User: The target is an XRE family transcriptional regulator from a Candidatus Saccharibacteria bacterium, and the binder is a nanobody. Which site does it cover?

Target sequence: MNEAKLRKSIGSNLQKARKAKRLTQREVAEAVGLTTNYYATLEQGAAIASVETLYAVFKFLGVKASSIFPDRA

Starting nanobody: QVQLVETGGGLVQTGGSLRLSCKASGRTSSLAIMGWFRQAPGKERDFVAKILLKIGFATYADSVKGRFTISRDNASNMVYLLMNNLKPEDTAVYYCAAGPPIDGGYFNVDSAAYWGQGTQVTVSS

Reply: It covers a patch of helices and adjoining loops. The binder's CDR2 faces target Ala31, Val32, Glu52, Tyr55, Ala56 and Phe60, while CDR3 meets the target's Gly33 to Thr35 loop and Ser50. All structures and outcomes here are computed predictions, not measurements. Numbering is sequential along each chain, with no antibody scheme, and the baseline means the best design so far.

User: What do L52Y and G104S together do to binding?

Reply: They impair predicted binding, so the starting design stays. Binder Leu52 in CDR2 rests against target Val32, and Gly104 in CDR3 only grazes target Tyr38. The mutant has no reliable modelled position. Tyrosine may be too bulky beside Val32, but either change could be responsible.

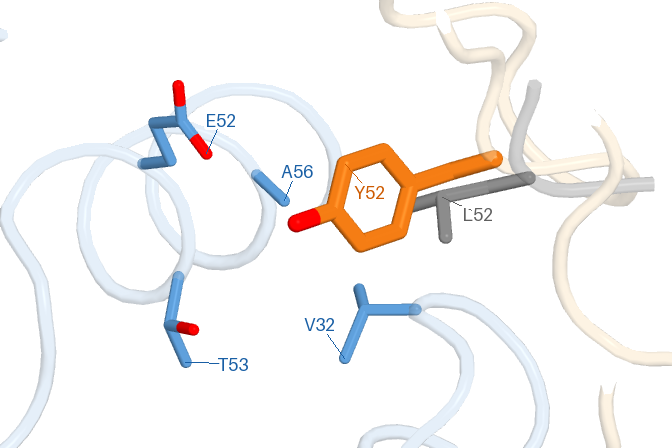
L52Y is shown near target Val32, Glu52, Thr53 and Ala56, with the old side chain gray, the new one orange and target residues blue. Only one of the repeated predictions is pictured each time, with dashes for its possible hydrogen bonds; the text goes by what most predictions agree on, which may be fewer bonds.

User: Is binding up, down or flat after G104W?

Reply: Up, by prediction, and this mutant becomes the baseline. Where glycine had no side chain, binder Trp104 lies against target Glu52 and Thr53, hydrogen bonding to the Glu52 backbone and, through its own backbone, to Thr53. It probably fills empty space. Elsewhere, binder Ala32 gains contact with target Gly33, and Asp103 with target Tyr38. Binder Pro101 and Ile102 lose contacts with target Thr35, and Thr59 stops packing against target Glu52.

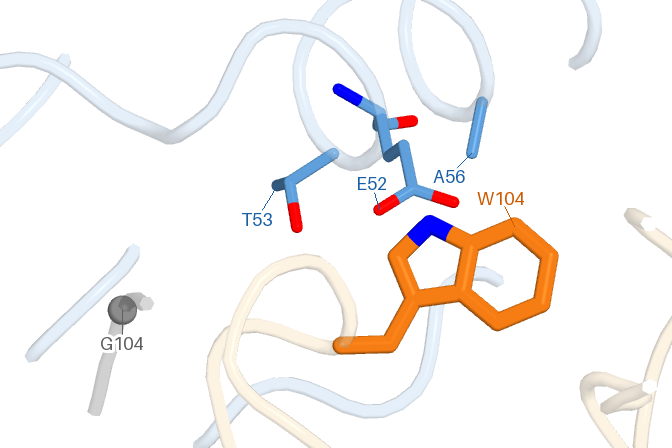
G104W is shown with target Glu52, Thr53 and Ala56, the old binder laid onto the new pose.

User: How does the mutant with I102T and G105T stack up against the baseline?

Reply: Far behind it in predicted binding, so both are dropped. These CDR3 positions hydrogen bond through their backbones, Ile102 to target Gly33 and Gly105 to target Ser50. Threonine could in principle keep those bonds, yet the mutant cannot be placed with confidence, perhaps because the loop changes shape.

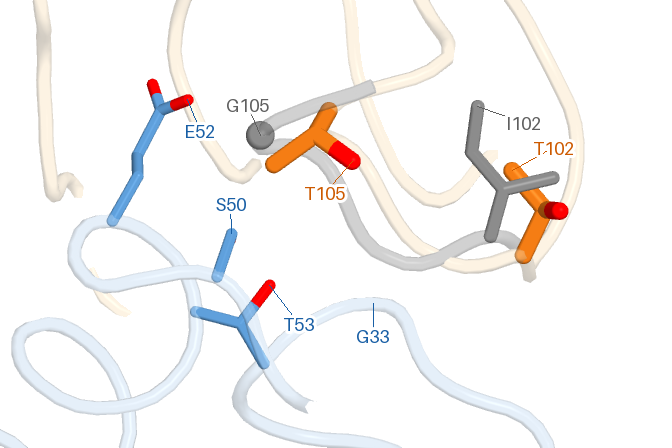
I102T and G105T are shown with target Gly33, Ser50, Glu52 and Thr53.

User: Which way does affinity move with P101V and I102K?

Reply: Sharply downward in the prediction, and the baseline holds. Binder Pro101 normally sits against target Leu34, beside the backbone bond from Ile102 to target Gly33. No dependable complex emerges. Losing proline's rigidity or adding lysine's charge could each unsettle CDR3.

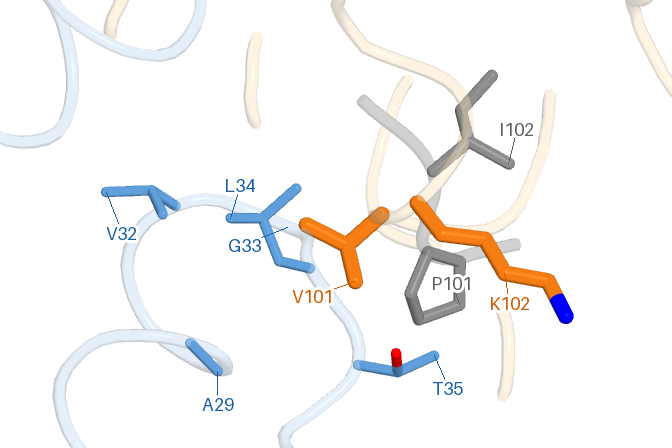
P101V and I102K are overlaid on the earlier pose, near target Gly33, Leu34 and Thr35.

User: Where does the mutant with T59I and G105L land relative to the baseline?

Reply: Far below it in predicted binding, so neither is kept. Binder Thr59 in CDR2 hydrogen bonds to target Glu52, which isoleucine's side chain cannot do. Leucine adds bulk where binder Gly105 meets target Ser50. Either might do the damage, but the mutant's placement is too uncertain to tell.

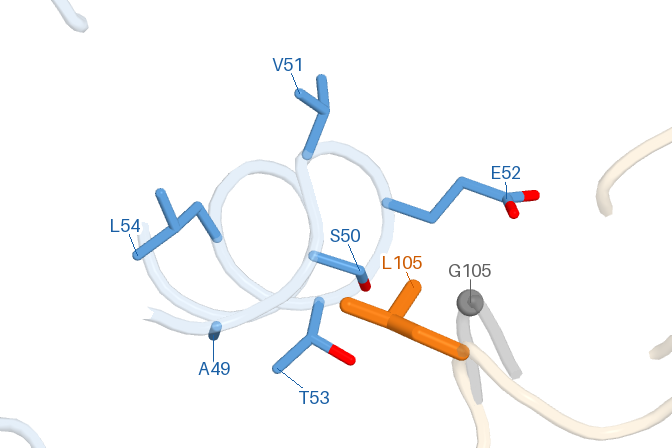
G105L is overlaid on the earlier pose, near target Ala49, Ser50 and Thr53.

User: What does G105P alone do to binding?

Reply: It severely impairs predicted binding, and glycine stays. The backbone of binder Gly105 hydrogen bonds to target Ser50, whereas the mutant finds no convincing fit. Proline lacks a backbone NH and restricts the chain, which suggests this position needs glycine's small size or freedom to bend.

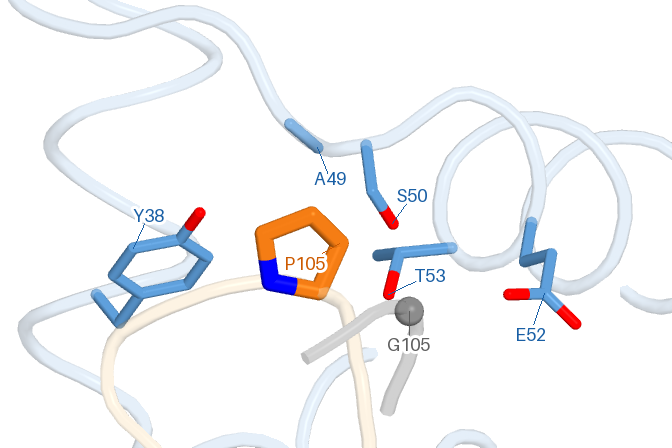
G105P is overlaid on the earlier pose, near target Tyr38, Ser50 and Thr53.

User: Up, down or flat after K50Y?

Reply: Predicted binding is far down, so lysine stays. Binder Lys50 in CDR2 forms a salt bridge with target Glu52. Tyrosine replaces a flexible, positive side chain with a neutral ring, and no reliable pose remains. The charge pair is probably an important anchor.

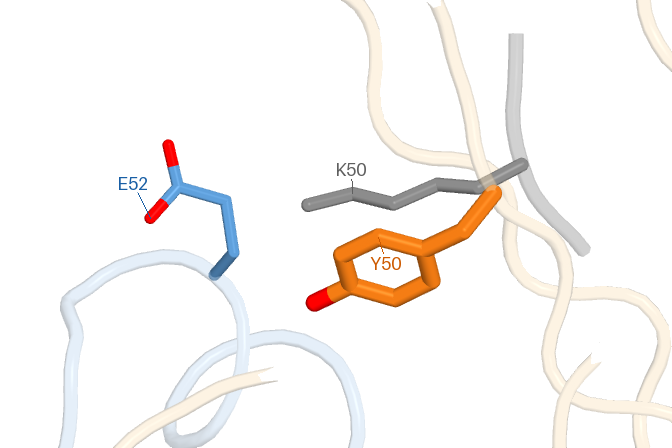
K50Y is shown beside target Glu52.

User: How does P101A compare with the baseline?

Reply: It falls far behind in predicted binding and is discarded. Binder Pro101 touches target Leu34, while the alanine mutant has no trustworthy placement. Since even a small nonpolar replacement fares badly, proline's ring probably matters, for packing or for shaping CDR3.

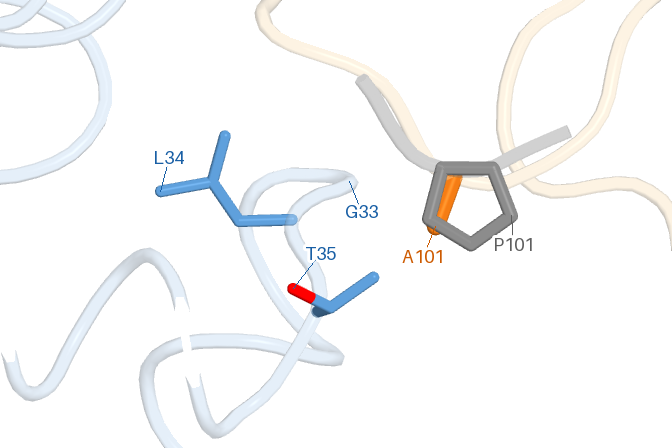
P101A is shown with target Gly33, Leu34 and Thr35.

User: In which direction do K54V and S111T move affinity?

Reply: Upward, as predicted, and both join G104W in the baseline. Binder Val54 in CDR2 touches target Ala31, as lysine did. Position 111 in CDR3 makes no lasting target contact before or after. A compact nonpolar side chain may suit alanine's methyl group better, but the contacts do not explain the gain, and neither change is tested alone.

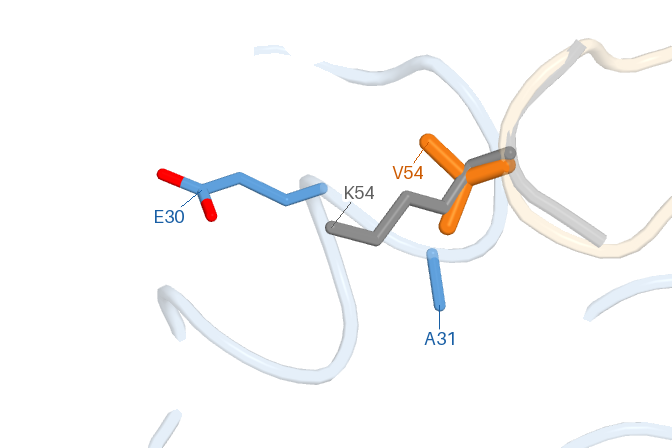
K54V is shown with target Glu30 and Ala31.

User: Where do D103N and G105V together land?

Reply: Far below the baseline in predicted binding, so both are dropped. Binder Asp103 in CDR3 nestles among target Tyr38, Ser50 and Thr53, hydrogen bonding to each, and Gly105 also bonds to Ser50. The mutant's position is unresolved. Asparagine removes the charge and turns an acceptor into a donor, though replacing the glycine might alone account for the loss.

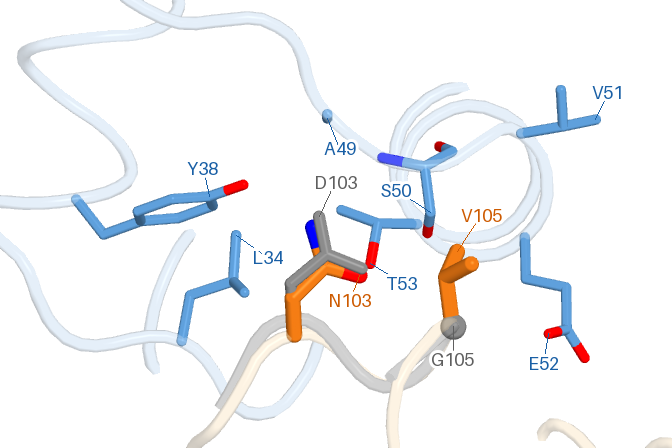
D103N and G105V are overlaid on the earlier pose, near target Tyr38, Ser50 and Thr53.

User: Explain what W104L does to binding.

Reply: It enhances predicted binding, and leucine enters the baseline. Binder Leu104 still touches target Glu52 and keeps its backbone bond to target Thr53, giving up tryptophan's bond to the Glu52 backbone and its packing against Thr53. Binder Thr59 settles against Glu52 again, while Tyr106 leaves target Ser50. Nonpolar bulk seems useful here, and the smaller leucine may fit more comfortably.

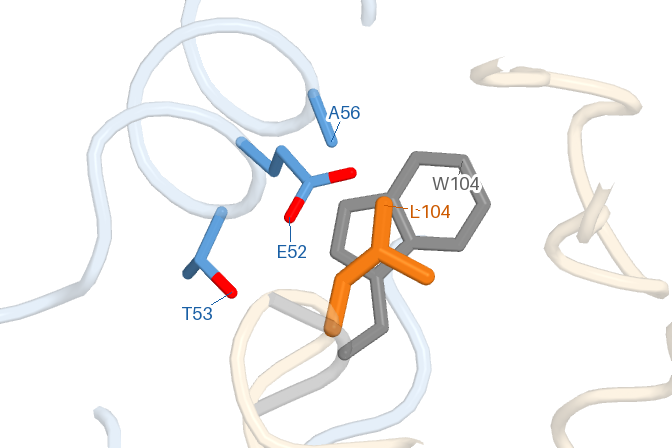
W104L is shown with target Glu52, Thr53 and Ala56.

User: Is binding up, down or flat with V54I and G105R?

Reply: Far down in the prediction, and the baseline stands. Binder Ile54 touches target Ala31 just as valine does. Arg105 lies against target Ser50 and hydrogen bonds to the backbone of target Ile48, but glycine's backbone bond to Ser50 is gone, as is the packing of binder Thr59 against target Glu52. The new contacts may be a poor trade, although V54I could also contribute.

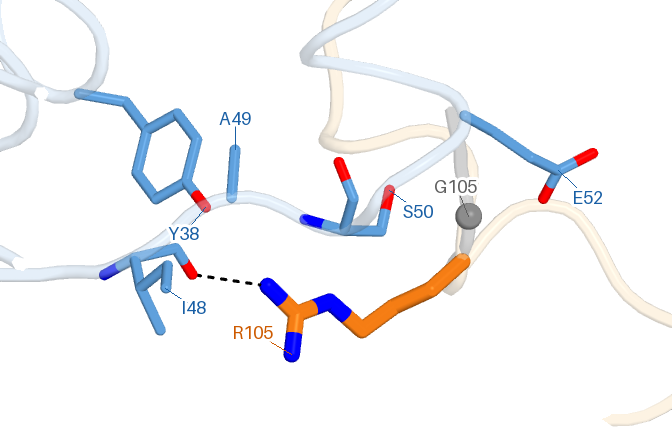
G105R is shown with target Tyr38, Ile48, Ser50 and Glu52.

User: How does D103Q stack up?

Reply: Far behind the baseline in predicted binding, so aspartate stays. Binder Asp103 bonds to target Tyr38, Ser50 and Thr53, including the Ser50 backbone, while glutamine yields no credible arrangement. Glutamine is longer and neutral, so this network probably depends on a short, charged acceptor.

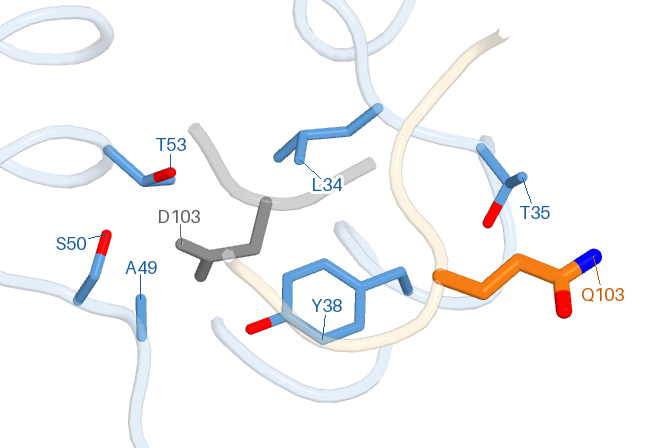
D103Q is overlaid on the earlier pose, near target Tyr38, Ser50 and Thr53.

User: Which way does affinity go with P101Q?

Reply: Predicted affinity goes steeply downward, and the change is rejected. A flexible polar side chain replaces the binder's proline ring beside target Leu34, and the pose becomes uncertain. As with alanine, the likely cost is lost rigidity or nonpolar fit.

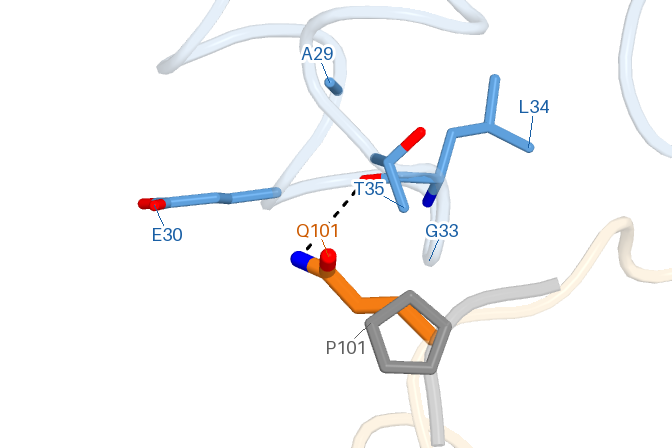
P101Q is shown with target Gly33, Leu34 and Thr35.

User: Where does the mutant with A32L and T59K land?

Reply: Far below the baseline in predicted binding, so neither carries forward. Binder Ala32 in CDR1 lies against target Gly33, and binder Thr59 touches and hydrogen bonds to target Glu52. The mutant cannot be positioned reliably. Lysine might seem a natural partner for glutamate, but either larger side chain could crowd a close contact.

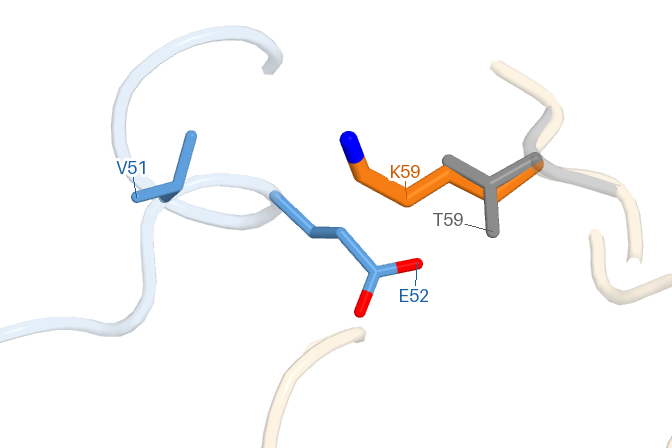
T59K is overlaid on the earlier pose, near target Val51 and Glu52.

User: What do I55A and F57D do to binding?

Reply: They greatly impair predicted binding, and both are dropped. In CDR2, Ile55 contacts target Ala31 and Phe60, while Phe57 covers target Tyr55, Ala56 and Lys59. No clear binding mode survives. Shrinking one side chain and charging the other probably strips away hydrophobic packing, though their effects cannot be separated.

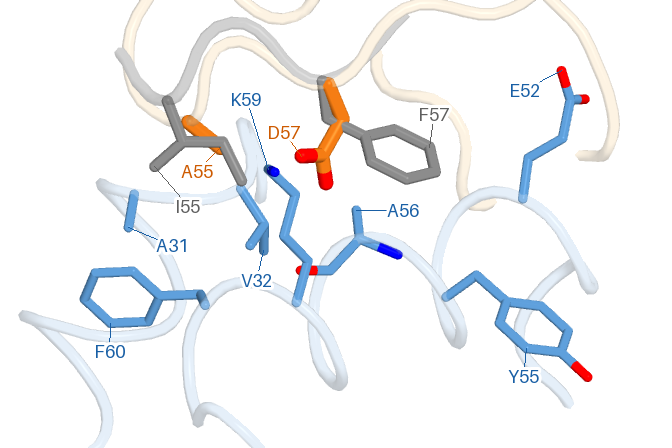
I55A and F57D are overlaid on the earlier pose, near target Ala31, Tyr55, Ala56, Lys59 and Phe60.

User: Which design is best overall?

Reply: The one carrying K54V, G104L and S111T. Its predicted binding is far better than the starting nanobody's, and its interface is modelled with confidence.

Final sequence: QVQLVETGGGLVQTGGSLRLSCKASGRTSSLAIMGWFRQAPGKERDFVAKILLVIGFATYADSVKGRFTISRDNASNMVYLLMNNLKPEDTAVYYCAAGPPIDLGYFNVDTAAYWGQGTQVTVSS

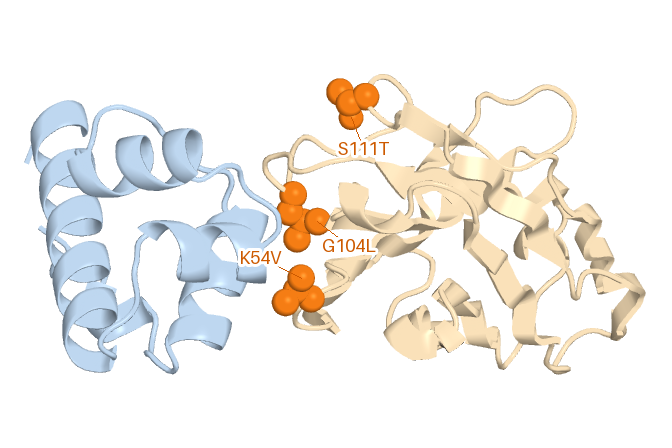
The whole final complex is shown with the target pale blue, the binder pale orange and the side chains changed by K54V, G104L and S111T as orange spheres.

User: What does this target want from a binder?

Reply: The predictions favor a nonpolar CDR2 face, with Leu52, Val54, Ile55 and Phe57 covering the target helices around Ala31, Val32, Tyr55 and Phe60. Val54 is supported only together with Thr111. Beside that face, target Glu52 pairs with the positive charge of binder Lys50 and the hydroxyl of binder Thr59.

In CDR3, they favor rigid Pro101 against target Leu34, the Ile102 backbone paired with target Gly33, and short, acidic Asp103 among target Tyr38, Ser50 and Thr53. Binder position 104 benefits from a hydrophobic side chain, leucine more than tryptophan, while neighboring 105 does best as glycine.

They argue against replacing binder Lys50, Pro101, Asp103 or Gly105, where single changes are very costly. On the weaker evidence of paired changes, they also discourage enlarging binder Ala32 or Leu52, replacing Thr59 or Ile102, and giving up the hydrophobic bulk of Ile55 and Phe57.